A proline in a loop just past the end of a helix is the most distinctive residue of this site. The target is an anti-sigma factor antagonist from a Poribacteria bacterium, and the binder is a nanobody, numbered sequentially along its chain. All structures and changes in binding described here are computed, not measured.

Target: MEFNIRHRAGVTIFSPSGEIIGDASREFREVVAEQLASTSEAPKFLFDFATAPMMDSTGLGVLIGTCSTIMPKGGQVALINPSSKINTLIAASKLTAMFEQYSNEDEAIAALTTG

Starting nanobody: EVQLLESGGGLVQPGGSLRLSCAASGRTSSIDYMGWFRQAPGKGREFVATISSDGGTTYYGDSVKGRFTISRDNSKNTAYLQMNSLRAEDTAVYYCAAIARVEFGGGSYPLKQYWGQGTQVTVSS

Computed backbone of the complex, before any changes:
């Protein structure tokens, strides 16, 4: 499983490629945890799921853990390009309001950097 | 449900001090963090400070480190923001925030945010 990690305008951008299930979801957790360990105040994270067609509950747990870690630090999590399966998982978990969704990376970066 | 009530805002000269208070009511036992954000005209909300419910963990925004101190009194469910060495750029509406734990998937997570109505702080000579 491939994880592309970029930094743009102070935002950490994750672009996982492939299904985030089983071993891949555990690898996803480790990759995100490494980035969380290096953040300071008001961290901004963007997840781009354009090439990630689905995730299991472990993968959703990574998103939840990211929010709960950075929210006390004034941080924020945003999503772009979630598949219908990922959106269904988020909605079934009653977490739709936790994750701001945007139409594309430029829009998400603009929103995250203006506050 | 959690309700937050801010007080202590006002007009102050540069270099002066103010102390903000935020009293929480309702389901206060679920509150994991209390804190402050601020919003200047034409800008987004900016993180100021947070403090954990046990008082052991504090976080500060870069622009206020060394000048502002957050504290809390758990017997009153109240957080305080001591603002020293105030500058014109500190002028904003200051919003109290609380992060409450919610139950999800067998765990408990600090994910639910509550906001106060805001109190105006104006730093002007």
């Amino acid at each position: 499983m491939e994880f592309n990690i970029r930094h743009r305008a102070g935002v950490t951008i994750f672009s996982p490629s492939g299904e985030i299930i089983g071993d891949a979801s555990r690898e996803f957790r480790e990759v995100v945890a490494e980035q969380l360990a290096s953040t300071s105040e008001a961290p901004k994270f963007l997840f781009d799921f354009a090439t990630a067609p689905m995730m299991d509950s472990t993968g959703l747990g990574v998103l939840i853990g990211t929010c709960s870690t950075i929210m006390p630090k004034g941080g924020q999590v945003a999503l772009i390009n979630p598949s219908s399966k990922i959106n269904t998982l988020i909605a079934a978990s009653k977490l739709t309001a936790m994750f701001e969704q945007y139409s594309n990376e430029d829009e998400a970066i603009a929103a995250l950097t203006t506050g | 449900e959690v309700q937050l009530l801010e007080s202590g805002g006002g007009l102050v000269q540069p270099g002066g001090s103010l102390r903000l208070s935020c009293a929480a009511s309702g389901r206060t036992s679920s509150i994991d963090y209390m804190g402050w954000f601020r919003q200047a005209p034409g800008k987004g909300r900016e993180f100021v400070a947070t403090i954990s419910s046990d008082g052991g963990t504090t976080y500060y925004g870069d622009s206020v480190k060394g000048r502002f101190t957050i504290s809390r009194d758990n017997s009153k469910n109240t957080a305080y923001l001591q603002m020293n060495s105030l500058r014109a750029e500190d002028t904003a509406v200051y919003y109290c925030a609380a992060i409450a734990r919610v139950e999800f998937g067998g765990g408990s997570y600090p994910l639910k945010q509550y906001w106060g109505q805001g109190t105006q702080v104006t730093v002007s000579s």

The binder's CDR1 and CDR2 meet that proline, target P72, while its CDR3 lies against the neighbouring helices. The starting design is the first running best.

## Round 1

Q: Is Y33N/F104A/L111Y predicted to improve or worsen binding?

A: It worsens it greatly. Binder Y33 rests on target P72, F104 on target I64, S93 and L95, and L111 on target C67 and M98. The variant has no reliable pose, perhaps because it removes two aromatic rings and crowds a leucine's place with a new one.

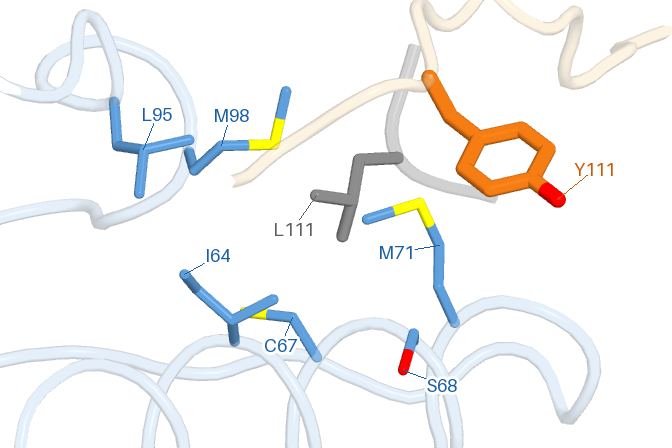
L111Y is overlaid on the earlier pose near target C67 and M98, with the old side chain gray, the new one orange and target residues blue. Throughout, dashed lines are the polar contacts of just the one model drawn; the text goes by what most predictions agree on, which may be fewer bonds.

## Round 2

Q: Where does I99A/L111I land relative to the running best?

A: Far below it in predicted binding, with no dependable placement. Alanine probably cannot reach target M71 as binder I99 does. Isoleucine branches closer to the backbone than leucine, which may spoil the fit against target C67 and M98.

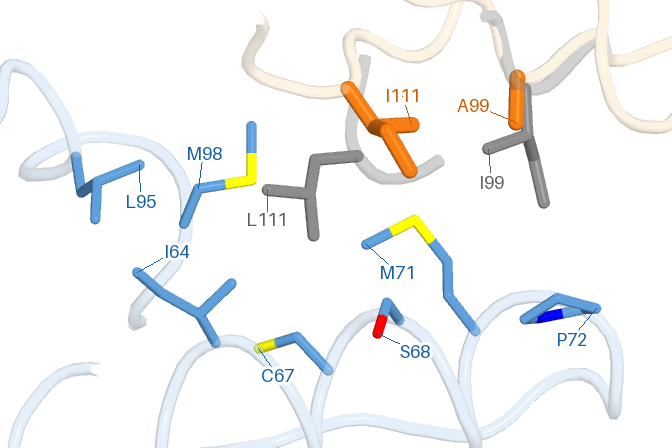
I99A/L111I is overlaid on the earlier pose near target C67, M71 and M98.

## Round 3

Q: What does T50F/L111I do to predicted affinity?

A: It lowers it sharply. Binder T50 touches target P72 and hydrogen-bonds to its backbone. Phenylalanine is much bulkier and cannot make that bond, but L111 is also reshaped, and the uncertain pose leaves the blame unassigned.

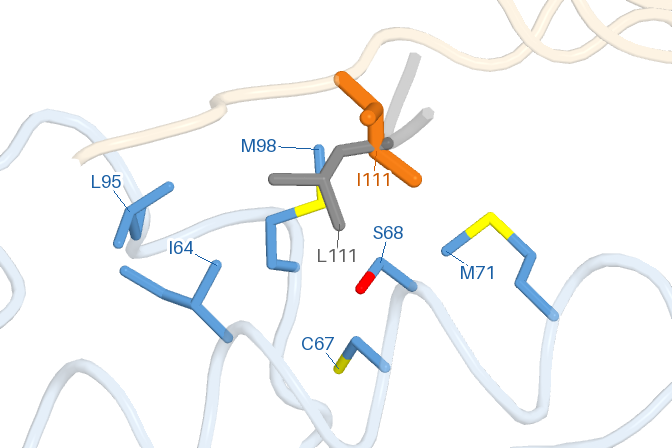
L111I is overlaid on the earlier pose near target C67 and M98.

## Round 4

Q: Would Y33F/T50I be expected to give a better binder?

A: No, a much worse one, with no settled pose. Both binder positions contact target P72, and each swap removes a hydroxyl while keeping a similar shape. This suggests that nonpolar surface alone is not enough here.

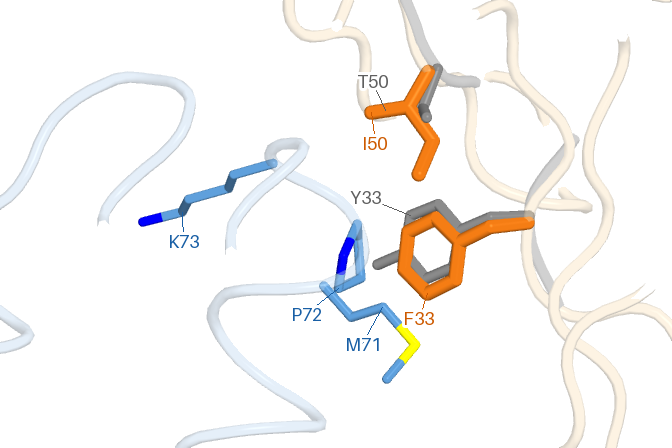
Y33F/T50I is overlaid on the earlier pose beside target P72.

## Round 5

Q: Does T50S/Y109F/P110V leave predicted binding unchanged?

A: No, it falls steeply, and the complex cannot be modelled reliably. Serine keeps the hydroxyl of binder T50 but drops its methyl. Binder Y109 lies on target I64 and P110 on target S68, and replacing the proline may loosen the turn that presents them.

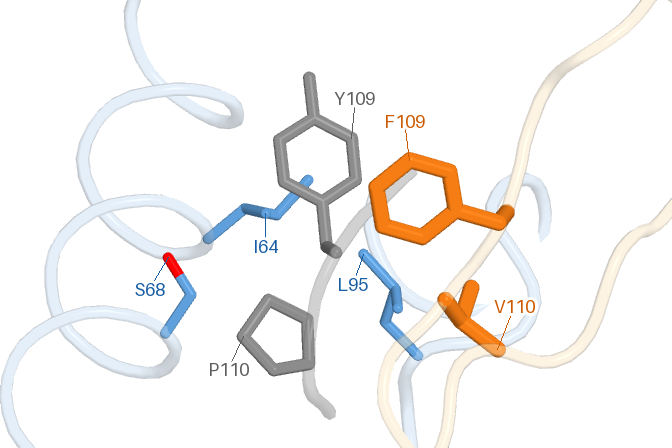
Y109F/P110V is overlaid on the earlier pose near target I64 and S68.

## Round 6

Q: Is T50S/Y59L a stronger predicted binder than the running best?

A: No, far weaker. Binder Y59 covers target P72 and K73, and a flat ring suits both a proline and a lysine's carbon chain. The new contacts are uncertain, but both swaps plausibly thin the packing around this loop.

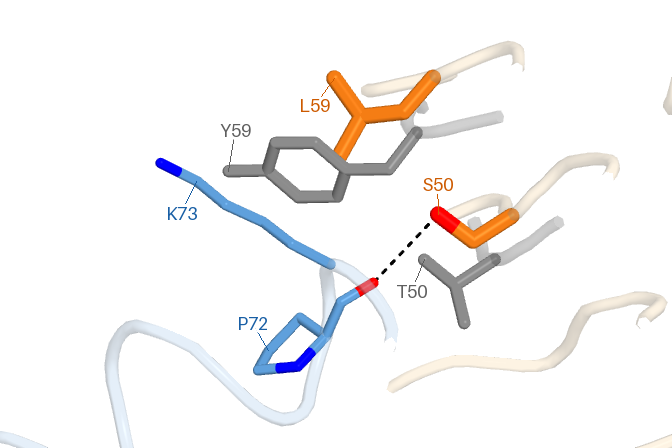
T50S/Y59L is shown beside target P72 and K73.

## Round 7

Q: Should Y33H/Y109H improve or worsen binding?

A: It is predicted to worsen it considerably, and no clear pose emerges. Histidine keeps a ring but is smaller and more polar than tyrosine. It may cover target P72 and I64 less well than binder Y33 and Y109 do.

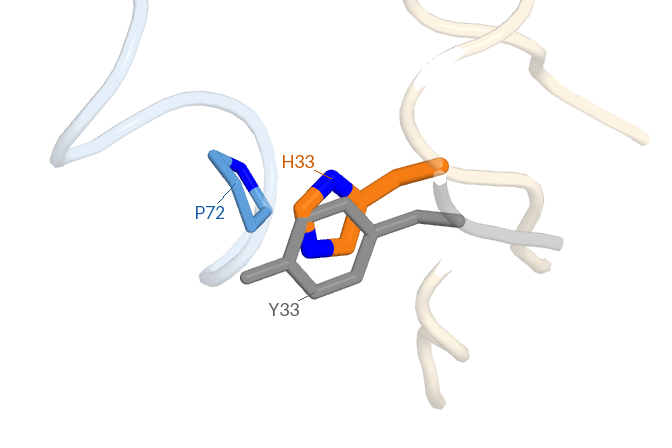
Y33H is shown beside target P72.

## Round 8

Q: Where does the prediction put I99E/F104Y/L111I against the running best?

A: Far below it, without a trustworthy placement. Glutamate brings a charge to the binder position facing target M71, and tyrosine adds a hydroxyl to the ring lying on target I64 and L95. Burying either could be costly, and L111I may contribute too.

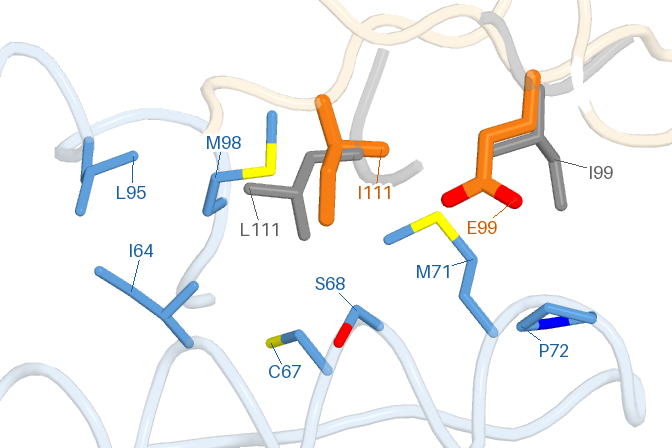
I99E/L111I is overlaid on the earlier pose near target C67, M71 and M98.

## Round 9

Q: What does Y59W/I99W do to computed affinity?

A: It lowers it a great deal. Binder Y59 already fits against target P72 and K73, and I99 against target M71. Tryptophan may be too large for one or both places, though the pose is too uncertain to show a clash.

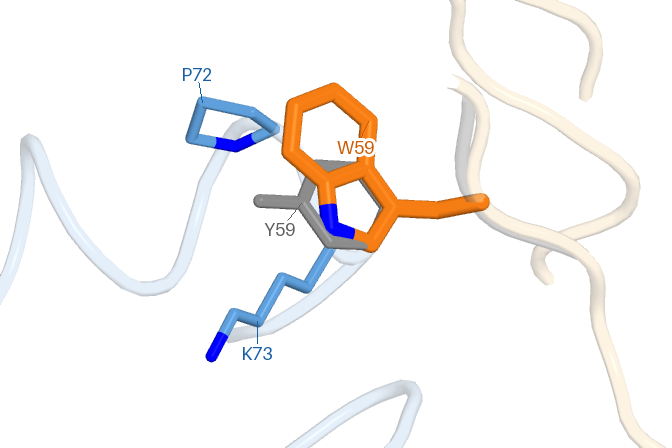
Y59W is overlaid on the earlier pose beside target P72 and K73.

## Round 10

Q: Would D32A/G105D/Q113R be expected to give a better binder?

A: Yes, a better one, and it becomes the running best. Binder Q113 simply rests on target M71. Arginine keeps that contact and adds hydrogen bonds to the backbone of target M71 and G75, a natural role for a long hydrogen-bond donor near a helix end. Binder positions 32 and 105 have no lasting target contact before or after. The new bonds are a plausible cause, but the arginine is not tested alone.

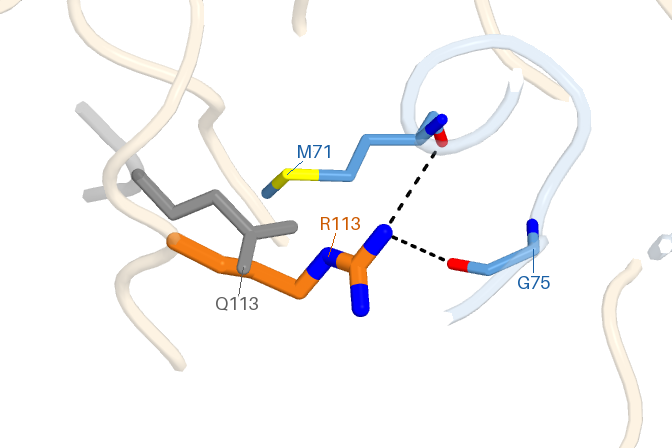
Q113R is shown with target M71 and G75.

## Round 11

Q: Does I99V/F104V/Y109M leave modelled binding unchanged?

A: No, it drops heavily, and the pose becomes unreliable. In the running best, binder F104 spans target L60, I64, S93 and L95, while I99 meets target M71 and Y109 meets target I64. All the replacements are hydrophobic but smaller, so they probably leave gaps.

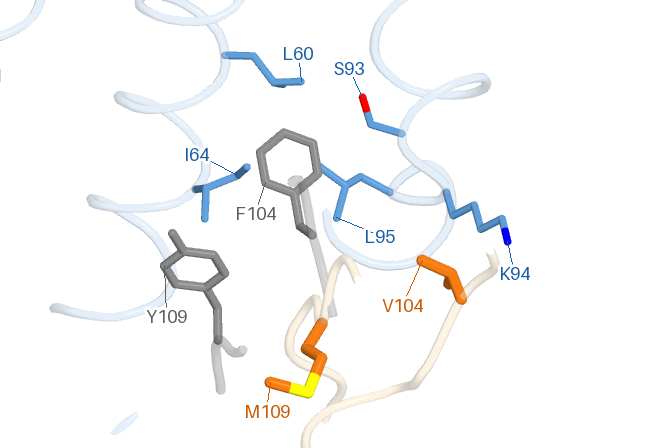
F104V/Y109M is overlaid on the earlier pose near target L60, I64 and L95.

## Round 12

Q: Is Y33R/L111K predicted to bind more strongly than the running best?

A: No, much more weakly, with no convincing pose. Binder L111 now nestles among target I64, C67, S68 and M98, where a lysine would find no opposite charge. Arginine likewise puts a charge where binder Y33 offers target P72 a ring.

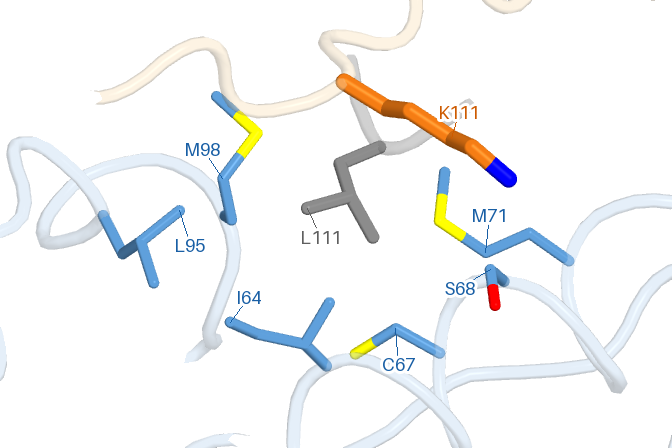
L111K is overlaid on the earlier pose near target I64, C67, S68 and M98.

## Round 13

Q: Does Y109S/L111I improve or worsen predicted binding?

A: It worsens it. Binder S109 only grazes target I64 and S68, where tyrosine sat firmly on I64. Binder I111 keeps target S68 and picks up M71, but gives up I64, C67 and M98.

The effect spreads along CDR3. Binder P110 trades target S68 for L95, F104 loses target L95, and K112 loses target M98. The loop seems to fit as a unit, so local swaps can unseat its other residues.

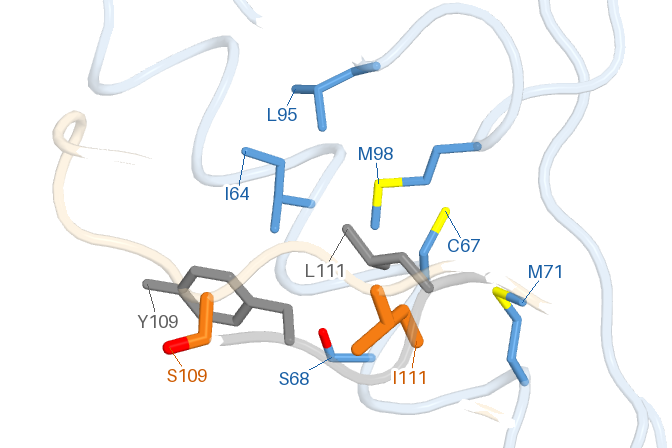
Y109S/L111I is shown with target I64, C67, S68, M71 and M98.

## Round 14

Q: Where does G107R/S108Y land relative to the running best?

A: Above it in predicted binding, so both swaps are carried forward. Neither binder position touches the target consistently, before or after, so the contacts do not explain the gain. Replacing a flexible glycine might steady CDR3, but that is conjecture.

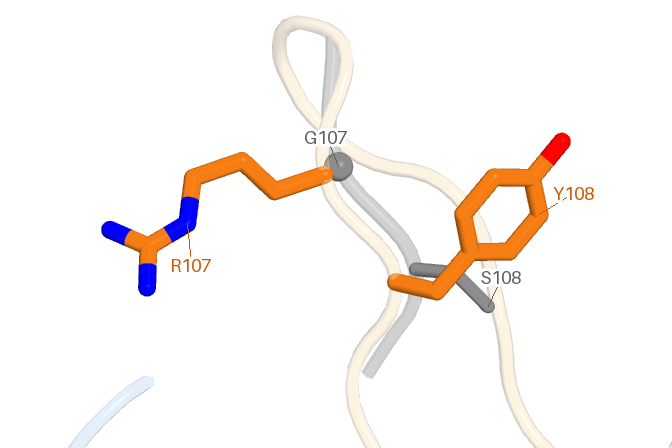
G107R/S108Y is shown, with no target residue close enough to draw.

## Round 15

Q: What is I99Y/R107G/R113Q expected to do to affinity?

A: Lower it greatly, leaving no firm pose. Binder I99 now touches target M71 and P72, and tyrosine may crowd that space. The other swaps undo both adopted arginines, of which binder R113 now simply lies against target M71. Their effects cannot be separated from the tyrosine's.

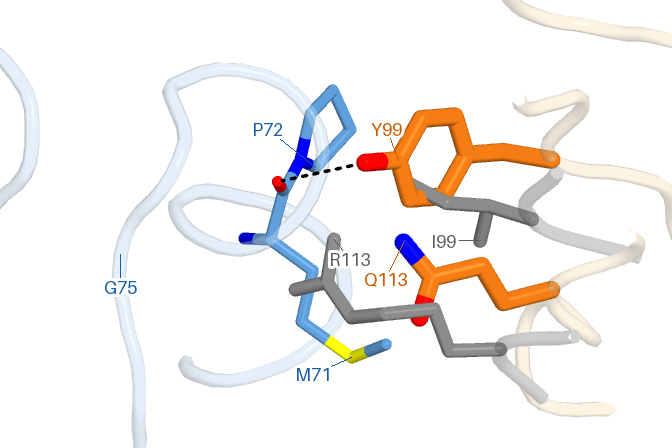
I99Y/R113Q is shown with target M71, P72 and G75.

## Round 16

Q: Would T50M/I99Y give a better predicted binder?

A: No, a far worse one. Binder M50 touches target P72 but lacks threonine's hydrogen bond to its backbone. Binder Y99 keeps target M71 and loses P72, while binder K112 and R113 come away from target M98 and M71 respectively. The lost bond and a displaced CDR3 may both matter.

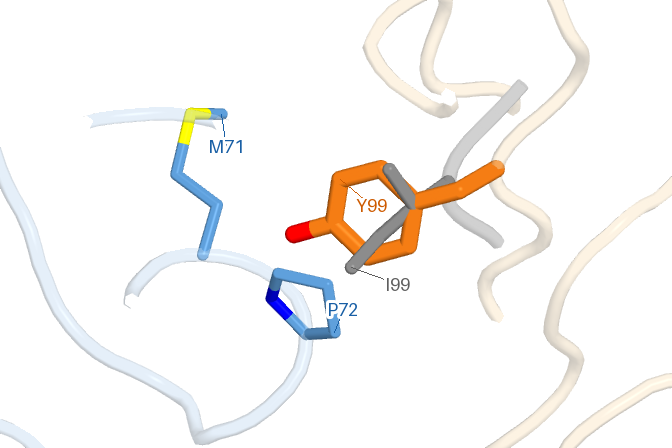
I99Y is shown with target M71 and P72.

## Round 17

Q: Does Y33I/F104E leave computed binding unchanged?

A: No, it goes far down, and the binder's position is unresolved. Glutamate is probably ill suited to the largely nonpolar patch of target L60, I64 and L95 under binder F104. Isoleucine also removes the ring that binder Y33 lays on target P72.

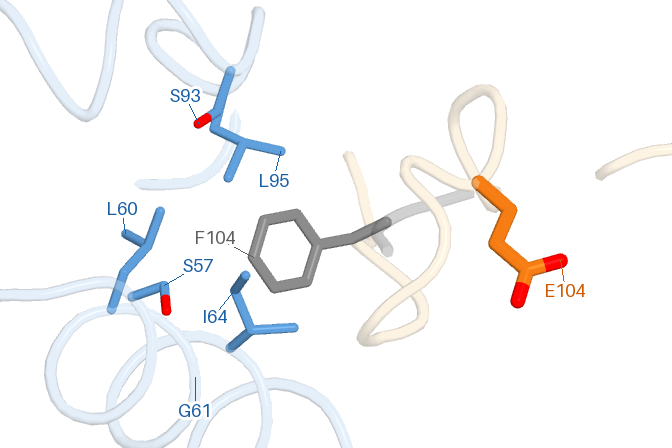
F104E is shown with target L60, I64, S93 and L95.

## Round 18

Q: Is Y33R/Y59R a stronger modelled binder than the running best?

A: No, far weaker, and it cannot be placed with confidence. The binder loses both tyrosines around target P72. Arginine at binder position 59 may also be repelled by target K73.

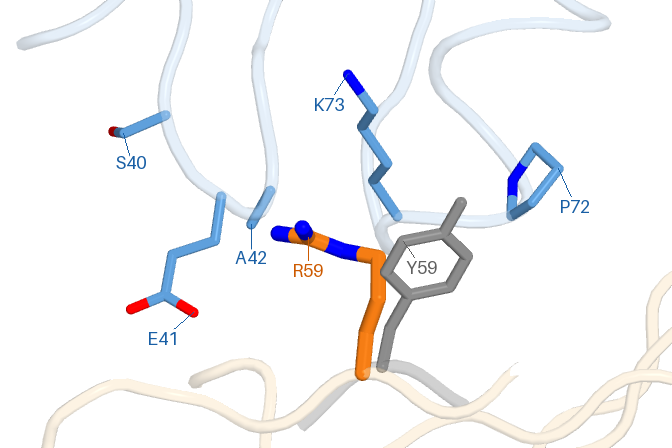
Y59R is shown with target E41, P72 and K73.

## What this target wants

The overall best is the round 14 design, carrying D32A/G105D/G107R/S108Y/Q113R. It is predicted to bind far better than the start, with a confidently modelled interface.

Final nanobody: EVQLLESGGGLVQPGGSLRLSCAASGRTSSIAYMGWFRQAPGKGREFVATISSDGGTTYYGDSVKGRFTISRDNSKNTAYLQMNSLRAEDTAVYYCAAIARVEFDGRYYPLKRYWGQGTQVTVSS

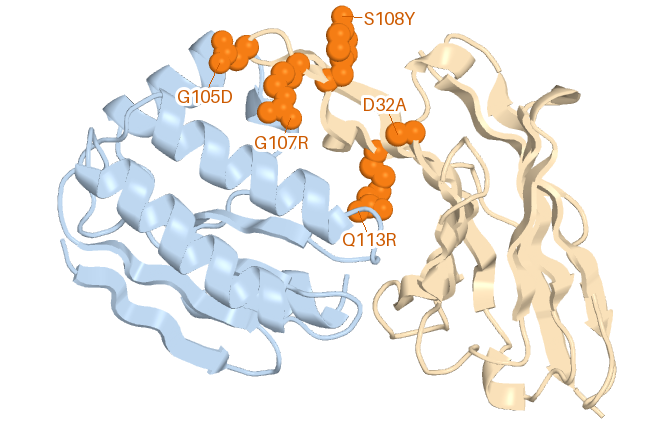
The final complex shows the target in pale blue, the binder in pale orange and the changed side chains as orange spheres.

Around target P72 and K73, the predictions favor tyrosines at binder positions 33 and 59, with T50 supplying a hydrogen bond to the target backbone. Beside target M71, they favor a medium-sized hydrophobe, binder I99, and accept arginine at 113, although its backbone bonds do not persist in the final model.

On the helices, they favor binder F104 against target L60, I64 and L95, Y109 and P110 against target I64 and S68, and L111 reaching target C67 and M98. The binder's framework adds contacts that no round tests: F37 and F47 against target G74, backbone bonds from G44 and R45 to target T114, and a salt bridge from K65 to target E41.

The predictions argue against shrinking, enlarging or charging the side chains that pack on the proline and the helices, and even conservative combinations fare badly. Because every round combines swaps, no single residue is shown to be essential. The predicted gains come from keeping that core intact while changing its rim and nearby loop positions.